# Side-chain changes in a nanobody against endoribonuclease YbeY

Target, endoribonuclease YbeY from the Parcubacteria group: MDAAAKRLRISYKKIKDEVLGKEYDLSLAFLSASEMRDVTIRTKNKDKVSNVLSFPLSKTSGEILICRKAAAPFSVGYLFIHGLFHLKGFKHGVRMETQERRILKQFKLRMHEQNSHRN

Starting nanobody: QVQLQESGGGLVQPGSSLRLSCAASGFFMIGAYYHWVRQAPGKGPEWVSSIDGLGGTINYATSVKGRFSISRDNPSKTLYLQMNSLRPEDSAVYYCAASYTRLTPEELLSGGYRGQGTQVTVSS

A model of the two together, with the target as the first chain:
Amino acid sequence: MDAAAKRLRISYKKIKDEVLGKEYDLSLAFLSASEMRDVTIRTKNKDKVSNVLSFPLSKTSGEILICRKAAAPFSVGYLFIHGLFHLKGFKHGVRMETQERRILKQFKLRMHEQNSHRN
Amino acid sequence: QVQLQESGGGLVQPGSSLRLSCAASGFFMIGAYYHWVRQAPGKGPEWVSSIDGLGGTINYATSVKGRFSISRDNPSKTLYLQMNSLRPEDSAVYYCAASYTRLTPEELLSGGYRGQGTQVTVSS
Repeated sequence: MDAAAKRLRISYKKIKDEVLGKEYDLSLAFLSASEMRDVTIRTKNKDKVSNVLSFPLSKTSGEILICRKAAAPFSVGYLFIHGLFHLKGFKHGVRMETQERRILKQFKLRMHEQNSHRN
Repeated sequence: QVQLQESGGGLVQPGSSLRLSCAASGFFMIGAYYHWVRQAPGKGPEWVSSIDGLGGTINYATSVKGRFSISRDNPSKTLYLQMNSLRPEDSAVYYCAASYTRLTPEELLSGGYRGQGTQVTVSS
């Protein structure tokens, strides 16, 4: 694992600690499109490739699954933060969005990937 | 990275019971299937049983149905295989494995999400 990938993994831990606390046991995995499709069918009964899924195990443990190929237009960092707030018990809405924006700002992350062809 | 470690194998007589354990170190893959796969000397891998991350979907190979029981204890991050009424043909190395999608027994053992195996020998 190169140094850039290692630093990215360190950033995920710091973000997780901020949102869920240091004692929360989080699993993070990146799935292929076919893997995520299979998980989405099994867990949501929907035939699609989700961009992020979250599964609480307990009040202090859970899993986040991300499919990079299904992420656009969202950044992976945003999807991770989104997953964290779902594990924290938030529902979609203004309150969750406000918290997501606060964390994005704190860690200097973007909600969307920057399009390299900006025309 | 997830590491899986099997234990509980041994030498037993026909008709005996054994309980295999598979401990996950690091992270527990909640959204995955967990599997038991066995391999006898000179034979290809054989799928034994699978259970999903929440314990809702359980499947068994015909050869073990009614005798074996798969379970998982999510707080302890441990997968179990209770094997009852053991027969000599159950003798094999038993592996636990995990996957997010359906895989063949060969793919499960060649992937990065499986343990080193535990030997079960059923002999009089």

The site on YbeY combined a helix, bearing Ser34, Glu35, Asp38, Val39, Arg42 and Thr43, with strands that included Asp25, Ser27, Leu31, Phe55, Leu57, Gly62, Glu63 and Leu65. In the starting binder, the CDR1 loop lay mainly against the strands and the CDR3 loop mainly against the helix. Residues are numbered sequentially along each chain, not by an antibody convention.

All structures and binding changes were computed, not measured. Each candidate was made from, and compared with, the best design so far, called the working design.

## CDR3 and CDR2 along the helix

Against the target, the Thr101Lys candidate was predicted to perform better than the starting design. The binder's threonine had rested against target Asp38 and hydrogen-bonded to it. Lysine lay along both Glu35 and Asp38 and bonded to Ser34 instead. A long, positively charged side chain plausibly suited this acidic stretch of helix, and the candidate became the working design.

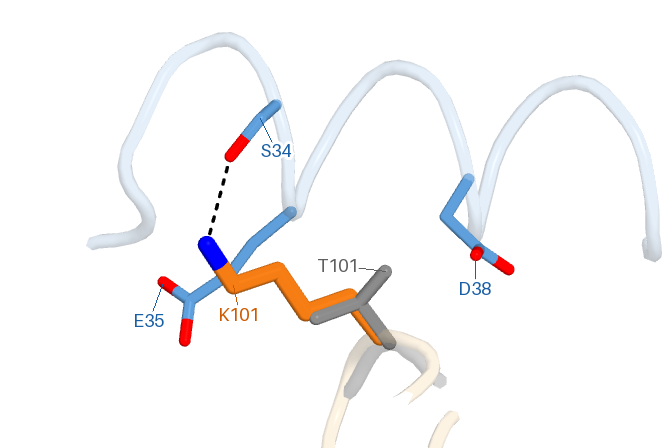
Thr101Lys, with the old side chain in gray, the new one in orange, and target Ser34, Glu35 and Asp38 in blue. These views use one predicted model apiece and draw its polar contacts as dashes; the text follows the consensus of the predictions, so the two can differ.

For Leu54Ser, in CDR2, predicted binding was lower. Leucine had covered target Thr43 and Phe55, whereas serine found no lasting contact. The small polar group probably could not replace that nonpolar surface, and Leu54 stayed.

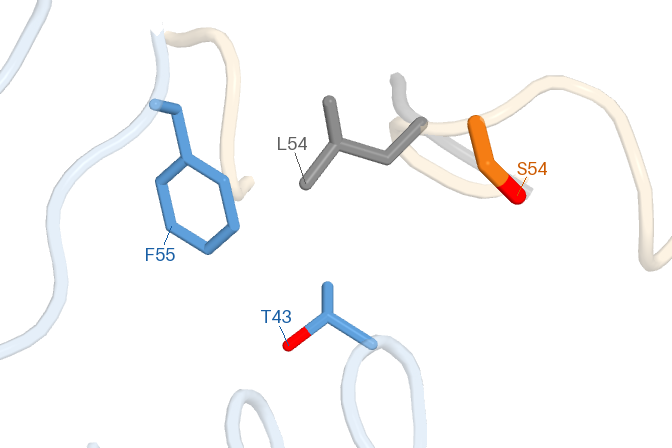
Leu54Ser beside target Thr43 and Phe55.

## Ile30 on the strands and CDR3 on the helix

With Ile30Thr, in CDR1, the nanobody was expected to bind less readily. Isoleucine had fitted against target Phe55, Leu57, Gly62 and Glu63, with a backbone hydrogen bond to Glu63. Threonine kept the bond but no longer reached Leu57 or Gly62, suggesting that a similar branched shape was insufficient in a smaller, more polar residue.

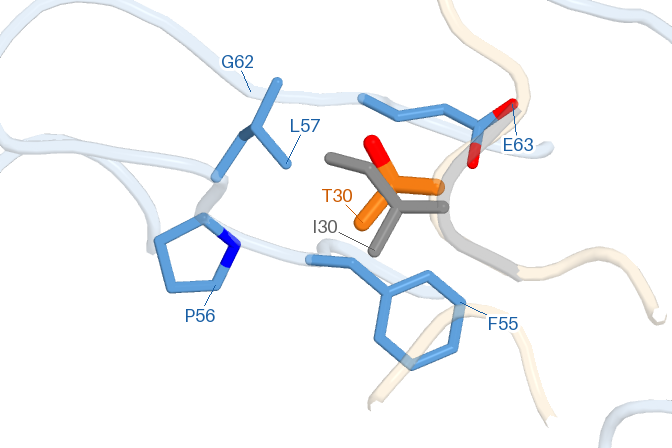
Ile30Thr among target Phe55, Leu57, Gly62 and Glu63.

The Tyr100His candidate performed far worse than the working design in the prediction. This CDR3 tyrosine had bridged helix and strands, touching target Ala29, Leu31, Glu35, Val39 and Leu65. It also hydrogen-bonded to Glu63 and, through the backbone, to Arg42. With histidine, the binder could not be placed reliably, perhaps because the shorter, more polar ring could not span the same surface.

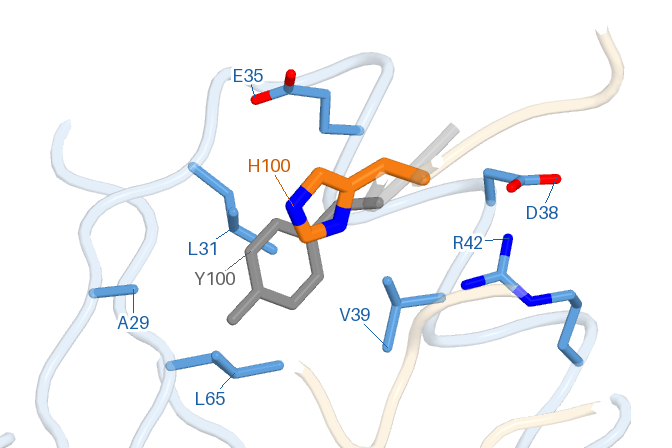
Tyr100His with target Leu31, Glu35, Val39, Arg42 and Leu65.

For Lys101Pro, computed binding was far lower. Lysine had engaged target Ser34, Glu35 and Asp38, but the proline candidate gave no trustworthy complex for comparison. Proline lacks both a charge and a backbone NH, and its ring may have distorted CDR3 next to Tyr100.

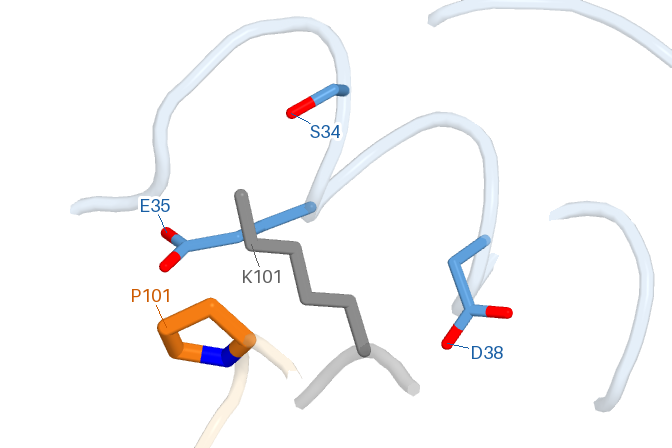
Lys101Pro beside target Ser34, Glu35 and Asp38.

Carrying Ile30Trp, the nanobody was predicted to bind much less readily. Its position on the target became uncertain, so no new contacts could be assigned. Tryptophan is hydrophobic, but its broad rings were probably too bulky for the space isoleucine had occupied by target Phe55 and Leu57.

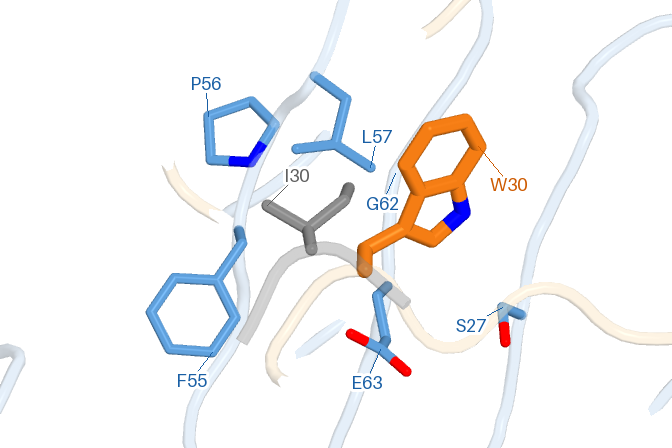
Ile30Trp with target Ser27, Phe55, Leu57 and Glu63.

The Ile30Asn candidate fared far worse than the working design in the model. It too lacked a dependable bound arrangement. Asparagine is close to isoleucine in size, so the likelier difficulty was a polar amide facing the nonpolar target residues Phe55 and Leu57.

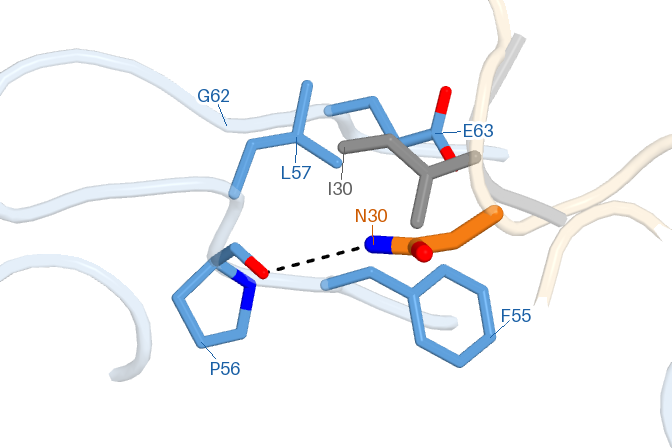
Ile30Asn among target Phe55, Leu57, Gly62 and Glu63.

For Ile30Lys, modelled binding was lower. Lysine still touched target Phe55 and Leu57, presumably with its hydrocarbon stem, and kept the backbone bond to Glu63. However, it gave up the packing against Gly62 and Glu63, while binder Phe28 and Asn74 lost contact with target Leu57. The working design still carried only Thr101Lys.

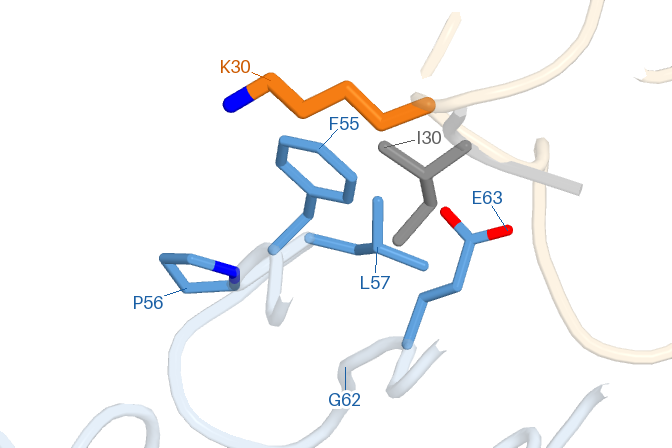
Ile30Lys beside target Phe55, Leu57, Gly62 and Glu63.

## CDR1 near target Arg42 and Glu63

With Tyr33Phe, the nanobody was expected to bind about as before. Either ring leaned on target Arg42, which suggested that the tyrosine hydroxyl contributed little. The change was not carried forward.

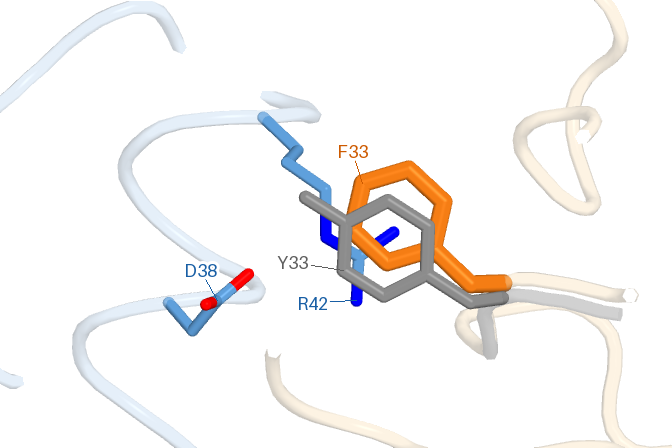
Tyr33Phe with target Asp38 and Arg42.

Against the target, the Gly31Asp candidate was predicted to perform far worse than the working design. Glycine had made backbone hydrogen bonds to target Arg42 and Glu63, whereas aspartate left the binding geometry unresolved. A carboxylate held close to the backbone may have been repelled by Glu63.

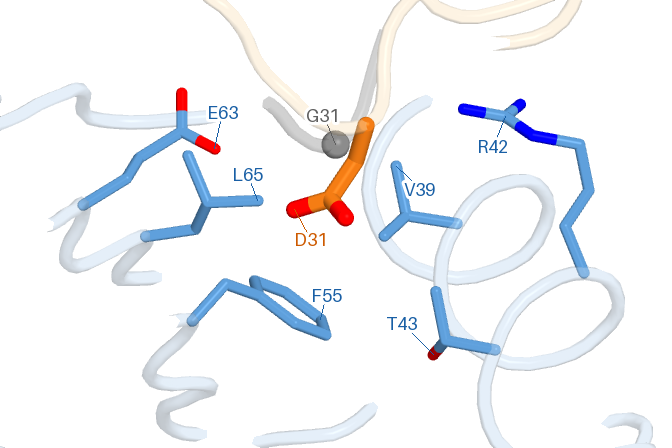
Gly31Asp among target Arg42, Thr43, Phe55 and Glu63.

For Gly31Gln, computed binding was steady. Glutamine preserved the backbone bonds and reached target Thr43 and Phe55, so there was room for a side chain. Binder Tyr33 gained hydrogen bonds to target Asp38 and Arg42, but binder Phe28 and Ile30 parted from target Leu57 and Phe55, respectively. The gains and losses apparently cancelled, and glycine stayed.

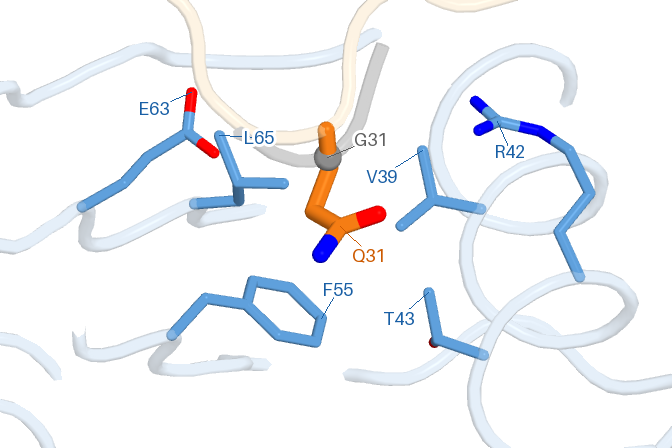
Gly31Gln with target Arg42, Thr43, Phe55 and Glu63.

With Gly31Met, the nanobody bound less readily in the prediction. Methionine also kept the backbone bonds and touched target Phe55, and binder Phe28 and Ile30 suffered the same losses as with glutamine. Here no new hydrogen bonds appeared in compensation, which may account for the difference.

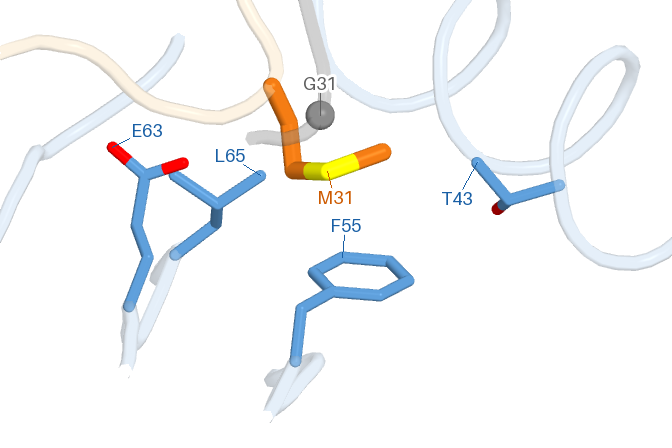
Gly31Met beside target Thr43, Phe55, Glu63 and Leu65.

The Tyr33Gln candidate outperformed the working design in the model. Glutamine lay against target Arg42 just as tyrosine had, so the contacts did not explain the gain. A flexible amide may have suited the charged surroundings better than either aromatic ring. The working design became Tyr33Gln + Thr101Lys.

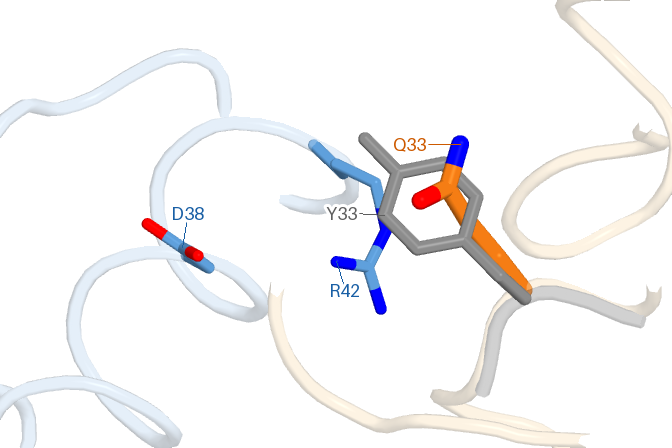
Tyr33Gln beside target Asp38 and Arg42.

## CDR1 beside target Ser27

For Phe27Val, predicted binding was essentially unchanged. In the working design, the binder's phenylalanine only grazed target Ser27, and the smaller valine settled against the same residue. The ring seemed dispensable, but valine offered no clear advantage and was not kept.

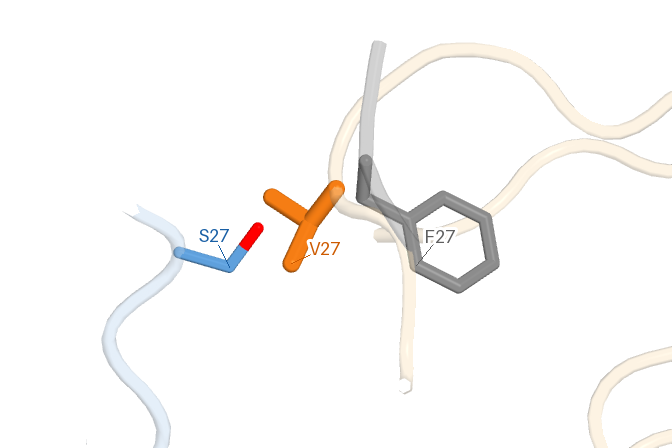
Phe27Val next to target Ser27.

With Phe27Asn, the nanobody was expected to bind more readily. Asparagine made fuller contact with target Ser27, although a salt bridge between binder Asp52 and target Arg42 disappeared. Since valine had also met Ser27 without benefit, polarity was a possible explanation, but the contacts alone did not settle it. The change joined the working design.

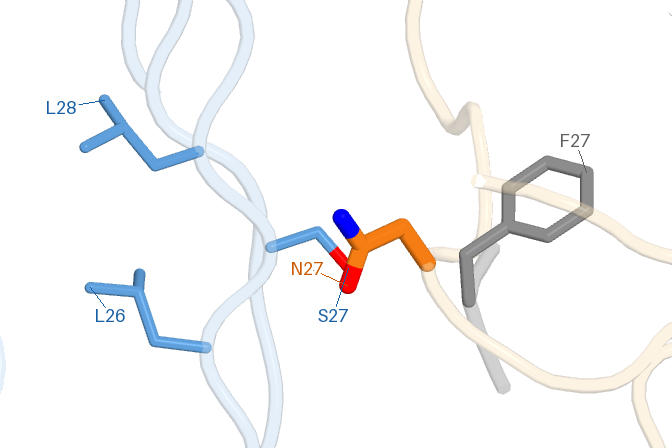
Phe27Asn with target Leu26, Ser27 and Leu28.

## CDR3 around target Glu35 and Asp38

The Arg102His candidate was predicted to perform on par with the working design. Both residues made a backbone hydrogen bond to target Asp38, a contact that seemed to depend little on the side chain. Arg102 was retained.

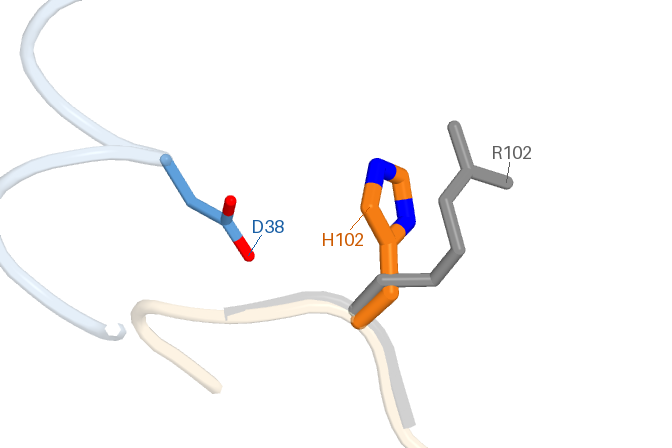
Arg102His next to target Asp38.

For Tyr100Thr, modelled binding was far lower, and no credible placement of the binder emerged. Threonine has a hydroxyl, but was probably too short to bond to target Glu63 or to cover Leu31, Val39 and Leu65 as tyrosine had. Tyr100 stayed.

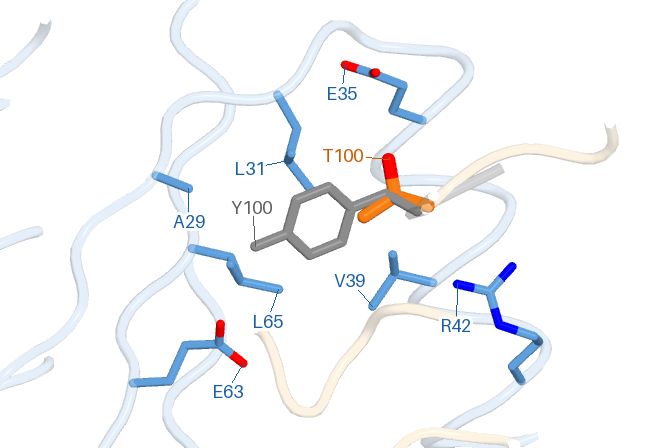
Tyr100Thr among target Leu31, Val39, Glu63 and Leu65.

When Lys101Pro was made in the updated working design, the nanobody was again predicted to bind much less readily. This time the contacts could be examined: lysine had lain along target Glu35 and Asp38, but proline touched only Glu35. Binder Tyr100 exchanged its packing against target Glu35 for packing against Glu63, and binder Phe28 lost its backbone bond to target Ser27. A new contact between binder Asp52 and target Arg42 evidently did not compensate. These scattered effects suggested that proline disturbed the seating of the binder, and lysine was kept.

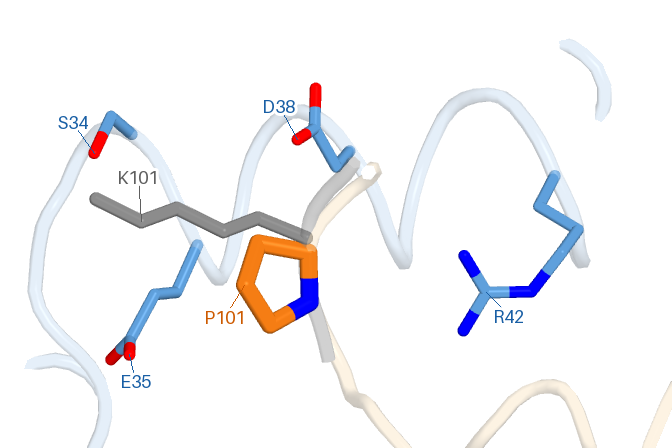
Lys101Pro with target Ser34, Glu35, Asp38 and Arg42.

## The interface as a whole

The best design of the series, Phe27Asn + Tyr33Gln + Thr101Lys, ranked far above the starting nanobody in predicted binding, and its interface was modelled with confidence.

Its sequence: QVQLQESGGGLVQPGSSLRLSCAASGNFMIGAQYHWVRQAPGKGPEWVSSIDGLGGTINYATSVKGRFSISRDNPSKTLYLQMNSLRPEDSAVYYCAASYKRLTPEELLSGGYRGQGTQVTVSS

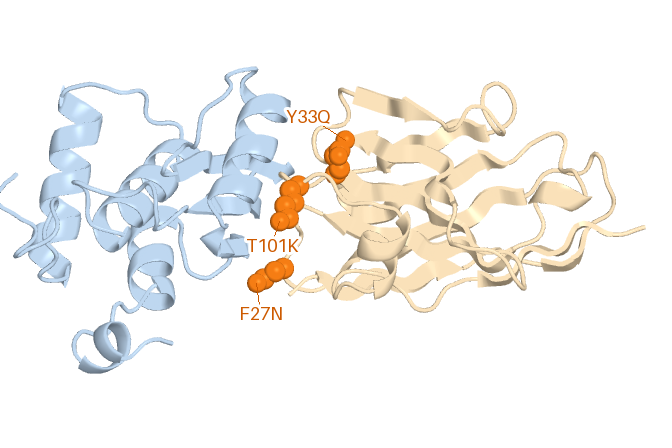
The whole final complex, with the target in pale blue, the binder in pale orange and the side chains that differ from the start as orange spheres.

The predictions favored an interface built around binder Tyr100 and Ile30. Tyrosine supplied a ring to span helix and strands, together with a hydrogen bond to target Glu63, while isoleucine offered a medium-sized nonpolar group to target Phe55 and Leu57. Leucine was preferred to serine at binder position 54. Backbone bonds from binder Phe28, Gly31 and Arg102 accompanied this packing, as did an untested salt bridge from framework Lys77 to target Asp25.

Around that core, the predictions favored polar side chains on the binder: lysine at 101 beside the acidic helix, glutamine at 33 against target Arg42, and asparagine at 27 against target Ser27. Position 31 accepted glycine or glutamine. The changes to avoid, by the same predictions, were smaller residues at 100, polar or very bulky ones at 30, aspartate or methionine at 31, and proline at 101.